Shaping a nanobody against yeast YDL144C

The surface this nanobody covers is a patch of helices and loops on YDL144C, an uncharacterized protein from Saccharomyces cerevisiae. One part offers small and hydrophobic side chains along with exposed backbone, while the other is polar and rich in charges. All structures and effects described here come from computer prediction, and none has been confirmed by experiment.

Target sequence: MSRILVIGAGGVGVITALSLWLKKESDVSLVVRSDYDRVLKHGYTIESCDYGRLEGWRPHHIYSSVEDAASAADNQGYNYIVVTTKNIIDGPVNSRVSNIIRPVLEKNKELHGPQLTTHILLVQNGIDIEKEIWAEFPREQYRYTVLSGIQLIGSTKIGSGHISQVGQDHLSCGAFDPQDAAAIQAANDFVRMYSNEGQNFVEFDPRVRYSRWKKLLYNAAINTSTALVGLDVPRCLEFGVNKKSTEIEVFHPAMREIIAIAASEGIIIEEEFITMFTEITRKKVFKPSMCVDCEKGQLMELEVILGNPIRIAKRNGVATPTLSILYNLLVLVQAKLKERKGLLKFDEKTATLVDE

Starting binder sequence: QLQLVESGGGLVQAGGSLRLSCTASGSTYAMGWFRQGPGKEREFVAVISGSGGKTYYVDSVKGRFTISRDNAKNTLYLQMNSLKSEDTAVYYCAARGYEGWSFDYWGKGTRVTVSS

Backbone model:
Amino acid sequence: MSRILVIGAGGVGVITALSLWLKKESDVSLVVRSDYDRVLKHGYTIESCDYGRLEGWRPHHIYSSVEDAASAADNQGYNYIVVTTKNIIDGPVNSRVSNIIRPVLEKNKELHGPQLTTHILLVQNGIDIEKEIWAEFPREQYRYTVLSGIQLIGSTKIGSGHISQVGQDHLSCGAFDPQDAAAIQAANDFVRMYSNEGQNFVEFDPRVRYSRWKKLLYNAAINTSTALVGLDVPRCLEFGVNKKSTEIEVFHPAMREIIAIAASEGIIIEEEFITMFTEITRKKVFKPSMCVDCEKGQLMELEVILGNPIRIAKRNGVATPTLSILYNLLVLVQAKLKERKGLLKFDEKTATLVDE
Amino acid sequence: QLQLVESGGGLVQAGGSLRLSCTASGSTYAMGWFRQGPGKEREFVAVISGSGGKTYYVDSVKGRFTISRDNAKNTLYLQMNSLKSEDTAVYYCAARGYEGWSFDYWGKGTRVTVSS
């Protein structure tokens, strides 16, 4: 059976572990950081629109850290590493995905050498998220594939060891390198292991880069705008000048800029998606994930959602006036969040940053 | 590896037309045109999908330029109509190669000069 390590025990990570566990085809391990002692003693309480109510649930193994999962005495090597953490590349160095997964990759190599190929599934937002993995783990030294998971799910940790899922689990899984046969096979195998017929929707994604750029229309225009102002989508739309200015002057221009950047990378996204993404949450009174993260005092996935596309735009000579304003204002919001967390210090007597 | 050779550049009066060609030495995925005007950074112009079924143009050329491809000949085209002095640039052909994650292969460029 495949041995799967799920890293990240937020709403997405716990439901991911549960779906794999229910299928009974995998040995499921979960890294549970702050909630470890609570979950070890009492398990999770899960209220899921897909899977029902569970009390005292745990996957086959839980660990308090990735290092502990890698060094466990009974560890026979993980076939899959599923990363569900937020990708905060402007955050602490130890929060970089490459640093998070390194102990498992090193242990797999120690145990099996080239005989075990490690499948790294990134269930994270944004574009160019795979490039750090390729840069940090040369293929001549490590045996791995990199897979993309685009998960559309309304799942939230609402308390220690308590998960509420109100939106149906929809996962699209594919290979970042569409010519890597091992990655394609691993993605199809994961779809099979994750599928709980009639309870969730899981599909193979043959065009991962297209799918991620398409989703970025929503993330780069709407997640960012709602996070900046602290409003749900319906309020952003209704509060605009003449109930129109938000979509006409902010959402649509930002989405058009993303389409232009994707096109400059050879990925053509249909303009009809601008309307589709503007409309899909118009009547849903909820806050997108970046807005929620900001309200919780958590760092935002700012660089993988806005920074990376803007850097591509600069390289390719694509204008991004709307995205650049959003990005630069959100850099300030991110700095405010970092200051609250003690990751950034401002000296009010000199009006300067400390330890730049 | 994959070679891209542009042709068709030249001197043309404003309002005139030119057709650029780019021949690839093998099969490609998406192909596109970029340009670099005097004293400017290189900028994206247009892209066409591997099948030829989808296209995208920057606003400054939309309605005036047409990108197309003939996959039997491994050739990319840019039909440029209603040329303006602002279109003066070296035009580069770009392709996503067999393994490329962005436009990995570039031609050496062909110069287009639009005189008033």

Residues are numbered sequentially along each chain, without an antibody numbering scheme. At the start, binder F34, E43, F44, V47, K54, Y56 and F103 cover the target stretches from I259 to E270 and from N316 to V318. The binder's CDR3 loop also reaches the polar region around target D177, Q179 and R209. Each variant is built on the best design so far, called the working design, and compared with it.

The first variant combines V47->T, K54->L and Y56->I. Binder V47 rests against target A263 and I268, K54 touches I268 and forms a salt bridge with E270, and Y56 covers I259, A260 and A263. Once these mutations are made, the binder is predicted to grip the target far more loosely, so they are dropped. T47 gains a hydrogen bond to the target backbone at A263, but L54 cannot form the salt bridge and I56 no longer reaches A260. Losing a charge pair and a broad aromatic ring, while adding a polar group to a greasy patch, probably explains the fall, though the three effects cannot be separated.

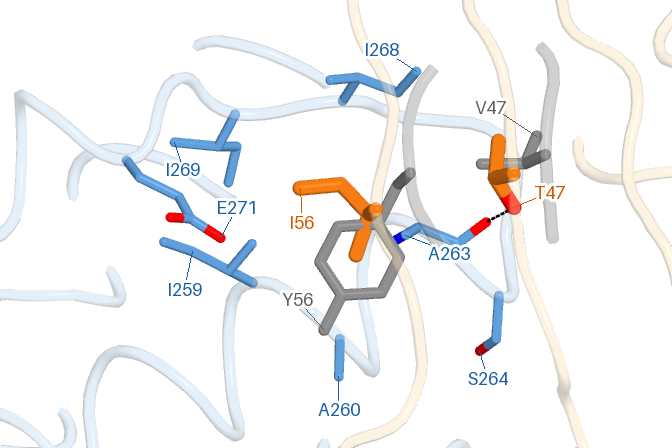
Y56->I and V47->T near target I259, A260, A263 and I268, with old side chains gray, new ones orange and target residues blue. The close-ups each come from a single predicted structure, whose polar contacts are dashed; the description keeps to bonds found in a majority of the models.

Next come Y29->E and Y98->W. Binder Y29 only grazes target Q179, while Y98 lies against it. Swapped into the working design, the pair slightly impairs predicted binding and is not kept. E29 has no stable partner and W98 still lies against Q179, so the contacts offer no clear explanation.

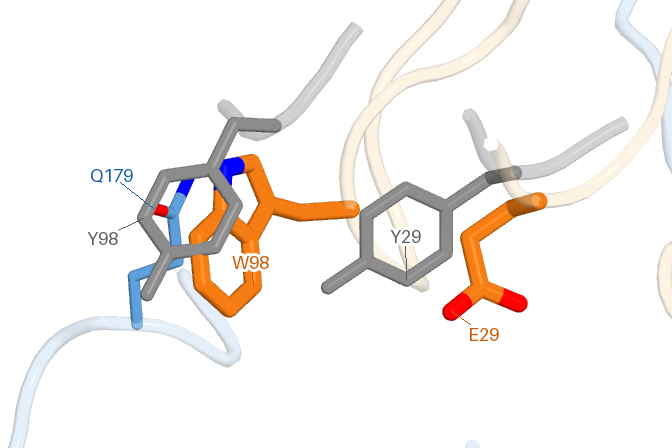
Y98->W and Y29->E beside target Q179.

Another variant joins Y29->E with S49->N and G50->P. Binder Y29 and S49 brush target Q179 and I268 respectively, and G50 makes no lasting contact. The variant's computed affinity roughly matches that of the working design, which stays in place. N49 still brushes I268, while E29 and P50 hold nothing, suggesting that these positions are peripheral.

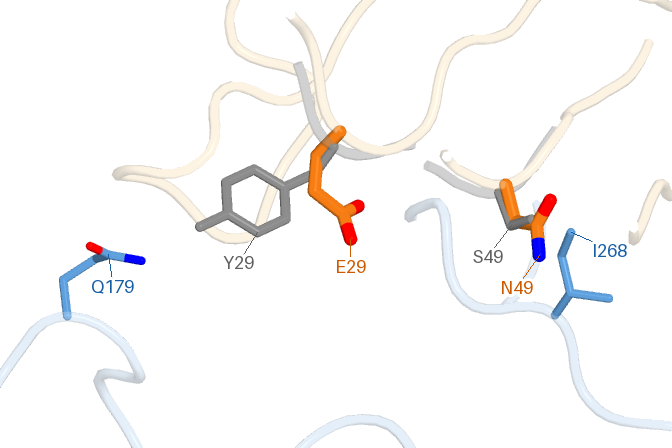
S49->N and Y29->E with target I268 and Q179.

Now consider Y29->E with A30->S and E99->S. Binder Y29 grazes target Q179, A30 sits against G266, and E99 has no regular partner. These mutations leave the binder's modelled hold tighter, and all three enter the working design. S30 adds a hydrogen bond to the backbone of target G266, S99 meets Q179, and the unchanged W101 gains contact with E130, while E29 stays free. A small hydroxyl plausibly suits the exposed backbone, and removing a glutamate may ease repulsion near target D177. Neither idea is tested alone.

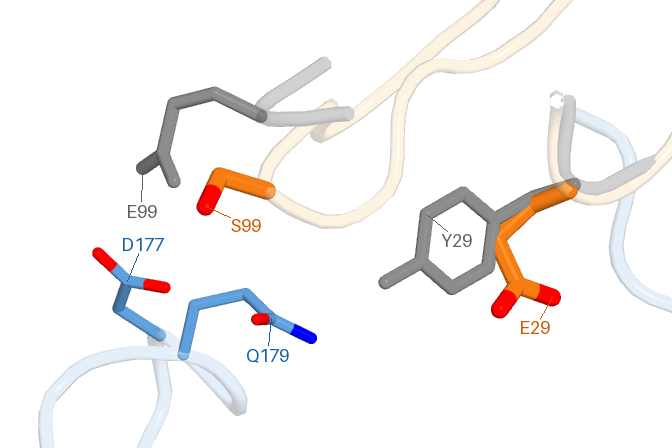
E99->S and Y29->E near target D177 and Q179.

The next variant rewrites CDR3 with Y98->W, S99->G, G100->S and W101->R. Binder Y98 and S99 contact target Q179, and G100 grazes R209. W101 lies against target E130, K131, W134, F176 and R209, with hydrogen bonds to E130 and, through backbone, to R209. Basically, the set pushes predicted binding upward, and it is carried forward.

R101 forms salt bridges with target D128 and E130 and keeps the backbone bond, although it sits near the like charges of K131 and R209. Binder R96 gains a hydrogen bond to the backbone of target G266, while positions 98 to 100 make light contact at most. Arginine seems a reasonable match for the acidic pair, but with four simultaneous mutations the gain could equally reflect how the whole loop settles.

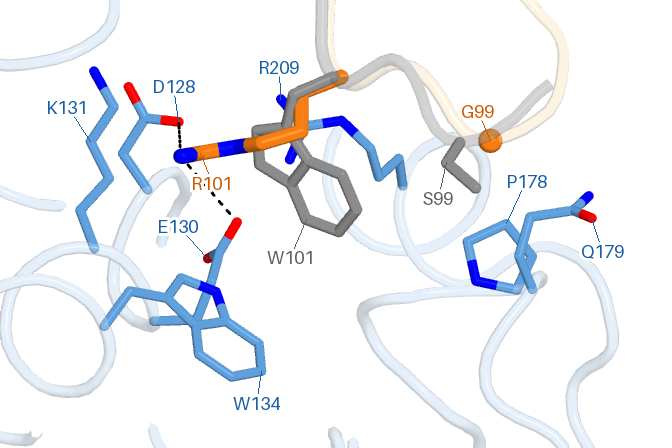
W101->R and S99->G among target D128, E130, K131, Q179 and R209.

Then come W98->Y, G99->S and S100->D. Binder W98 skims target Q179, G99 skims P178 and Q179, and S100 has no firm contact. The prediction is that this set leaves binding essentially unchanged, and it is not adopted. Y98 and D100 make backbone hydrogen bonds with target Q179 and R209 respectively, and D100 meets P178, but R101 loses both salt bridges. Gains and losses may cancel.

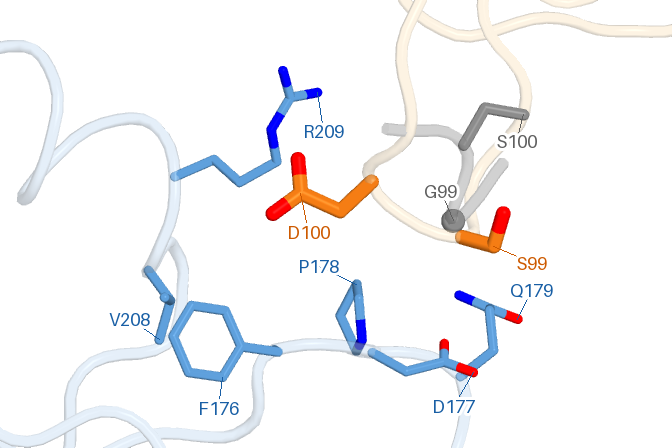
G99->S and S100->D near target D177, P178, Q179 and R209.

In the pairing of G50->D with W98->Y, the old glycine has no stable partner and the tryptophan brushes target Q179. Once both mutations are made, the binder is expected to grip about as tightly as the working design, which is retained. D50 stays free, Y98 brushes Q179, and binder V47 gains contact with target G266. R96 loses its hydrogen bond and R101 both salt bridges, a warning against treating those bridges as essential.

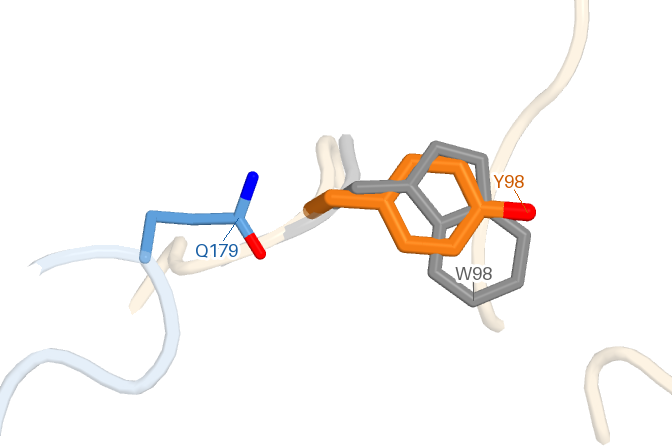
W98->Y beside target Q179.

S49->D and G99->S alter two light contacts, one with target I268 and the other with P178 and Q179. Swapped into the working design, they do not appreciably alter predicted binding and are set aside. D49 still only grazes I268. S99 forms a hydrogen bond with target D177 and W98 settles against Q179, perhaps offset by R101 losing its backbone bond to R209.

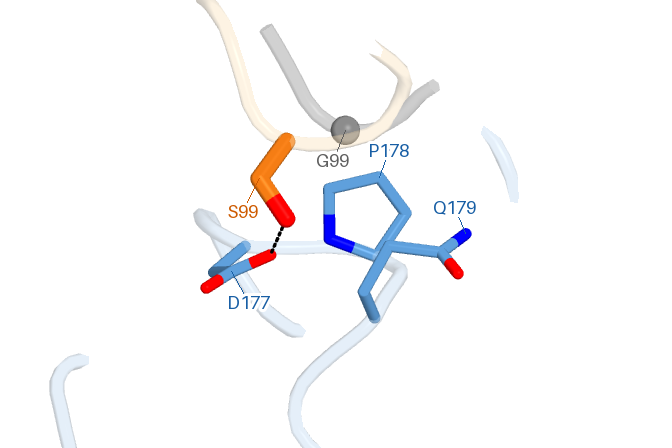
G99->S with target D177, P178 and Q179.

A related variant pairs G50->S with G99->S. Binder G50 holds nothing, and G99 skims target P178 and Q179. Its computed affinity is slightly increased, and it becomes the working design. S99 again bonds to target D177 and W98 rests on Q179, while S50 has no steady partner. The hydrogen bonds from binder R96 to G266 and from R101 to R209 are lost. Since the preceding variant gains the same contacts without benefit, they do not explain this small improvement.

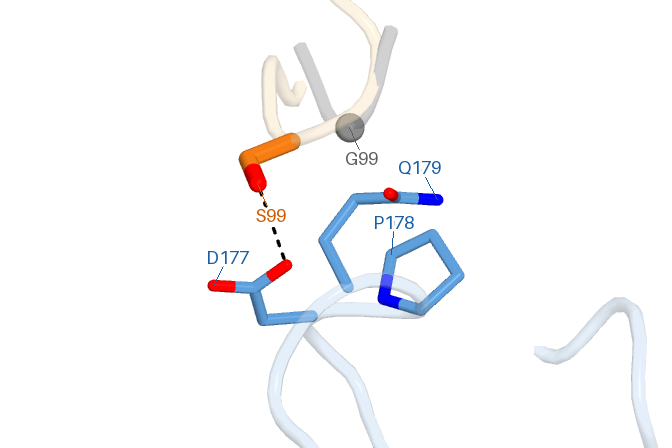
G99->S alongside target D177, P178 and Q179.

Take S50->D, V58->I and S100->G. Of the old residues, only S100 reaches the target, grazing R209. The mutations leave the modelled hold about as it was and are not kept. G100 also grazes R209, while D50 and I58 remain unengaged. Binder R101 gives up its bridge to target D128 and its packing against K131 at no evident cost.

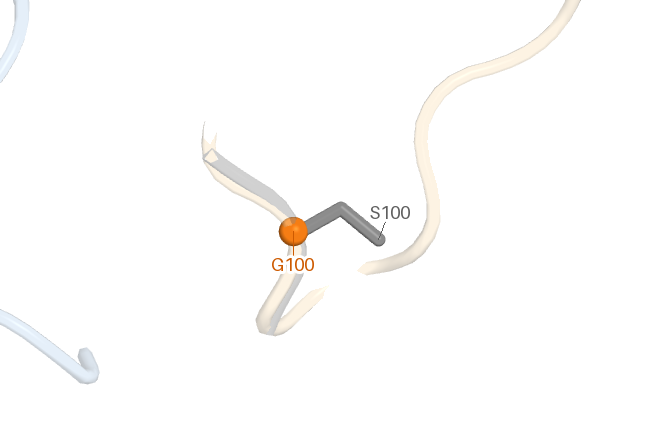
S100->G, with no target residue near enough to be drawn.

Another combination is S49->D, S99->A and S100->G. Binder S99 bonds to target D177, while S49 and S100 brush I268 and R209. Basically, predicted binding moves neither way, and the working design stands. A99 lacks the hydroxyl and leans on target Q179 instead. Binder R96 and W98 gain hydrogen bonds involving backbone at G266 and Q179, and R101 loses its D128 bridge. The bond to D177 therefore appears replaceable.

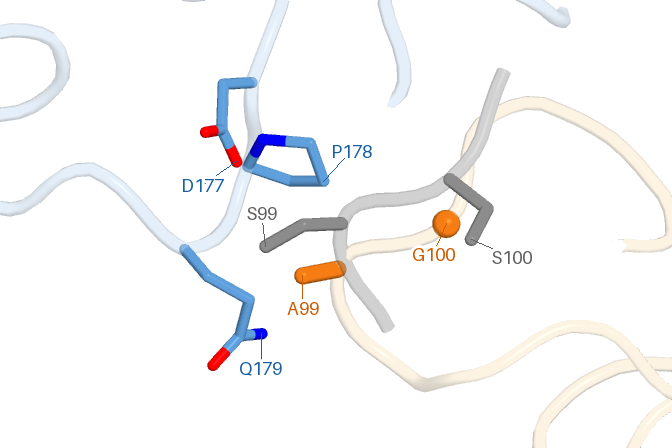
S99->A and S100->G near target D177, P178 and Q179.

Next are S50->D, W98->Y and S100->G. Binder S50 is free, W98 lies against target Q179, and S100 skims R209. The expectation is that binding stays about the same, so nothing is carried forward. The new residues reproduce the old contacts, though R101 again loses target D128. Either aromatic ring seems adequate beside Q179.

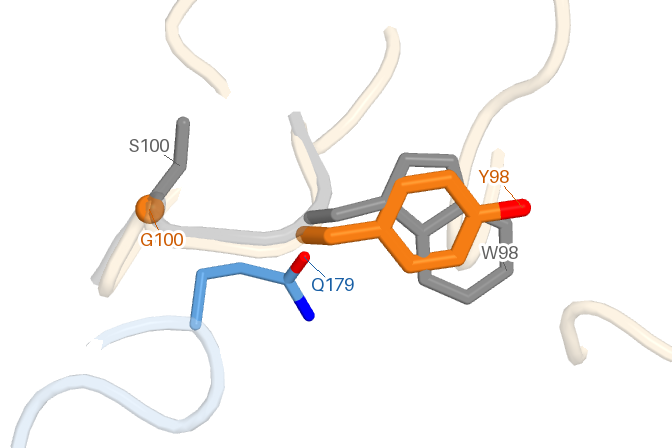
W98->Y and S100->G with target Q179.

S50->D with S99->G replaces one serine that has no partner and another that bonds to target D177. With both mutations made, the binder is predicted to grip about as tightly as before, and the working design is unchanged. D50 grazes target R207, and G99 only skims D177 to Q179. W98 loosens from Q179 and R101 loses its D128 bridge, while binder R96 bonds to the backbone of target E265 and no longer crowds R209, which may compensate.

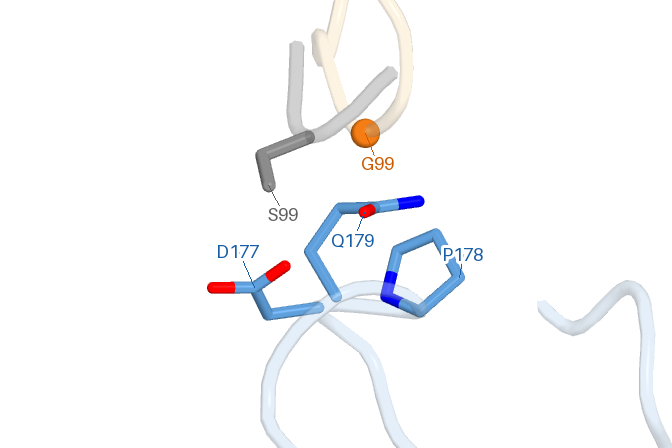
S99->G beside target D177, P178 and Q179.

E29->D, S50->D and S100->G are tried together. Binder E29 and S100 lightly touch target G266 and R209, and S50 is unengaged. Swapped in, the mutations make no real difference to computed binding and are left out. Binder R96 gains a bond to the backbone of target E265, but neither aspartate finds a partner and G100 only grazes R209, which probably explains why so little changes.

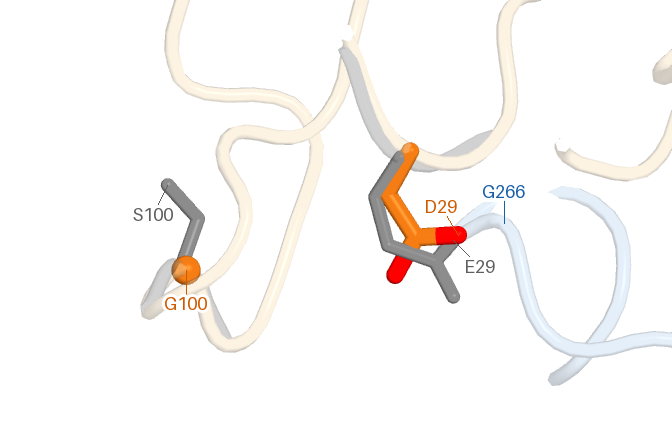
S100->G and E29->D with target G266.

The best design overall is the one produced by G50->S with G99->S. Relative to the start it carries Y29->E, A30->S, G50->S, Y98->W, E99->S, G100->S and W101->R. It is predicted to bind far better than the starting design, and its interface is modelled with confidence.

Final binder sequence: QLQLVESGGGLVQAGGSLRLSCTASGSTESMGWFRQGPGKEREFVAVISSSGGKTYYVDSVKGRFTISRDNAKNTLYLQMNSLKSEDTAVYYCAARGWSSRSFDYWGKGTRVTVSS

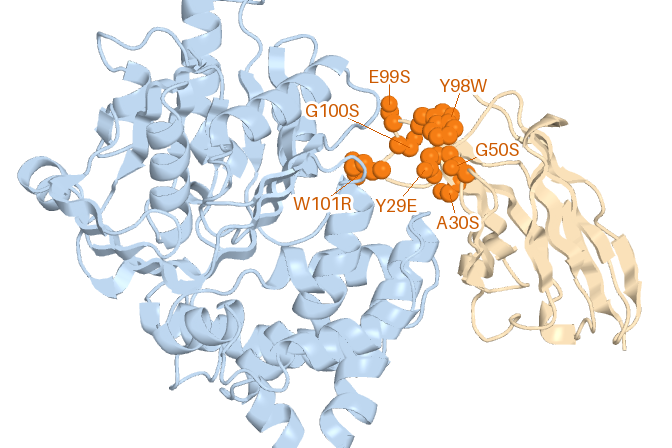
The final complex, with the target pale blue, the binder pale orange and side chains that differ from the start as orange spheres.

The predictions favor a binder that preserves its cover of target I259 to E270, with hydrophobic V47, aromatic Y56 and a positive K54 facing E270. Binder F34, E43, F44 and F103 complete this face and extend it toward target N316 to V318, although they are never varied. Around that core, the favored combination has a small hydroxyl at binder position 30 for the backbone of target G266, an aromatic ring at 98 beside Q179, a small uncharged residue at 99 near D177, and arginine at 101 toward D128 and E130. These preferences emerge from grouped mutations, so no single contact can claim the gain. Binder positions 29, 49, 50, 58 and 100 appear tolerant, and adding acidic residues at 49, 50 or 100 brings no predicted benefit. The main thing to avoid is giving up the hydrophobic, positive and aromatic character of positions 47, 54 and 56 together.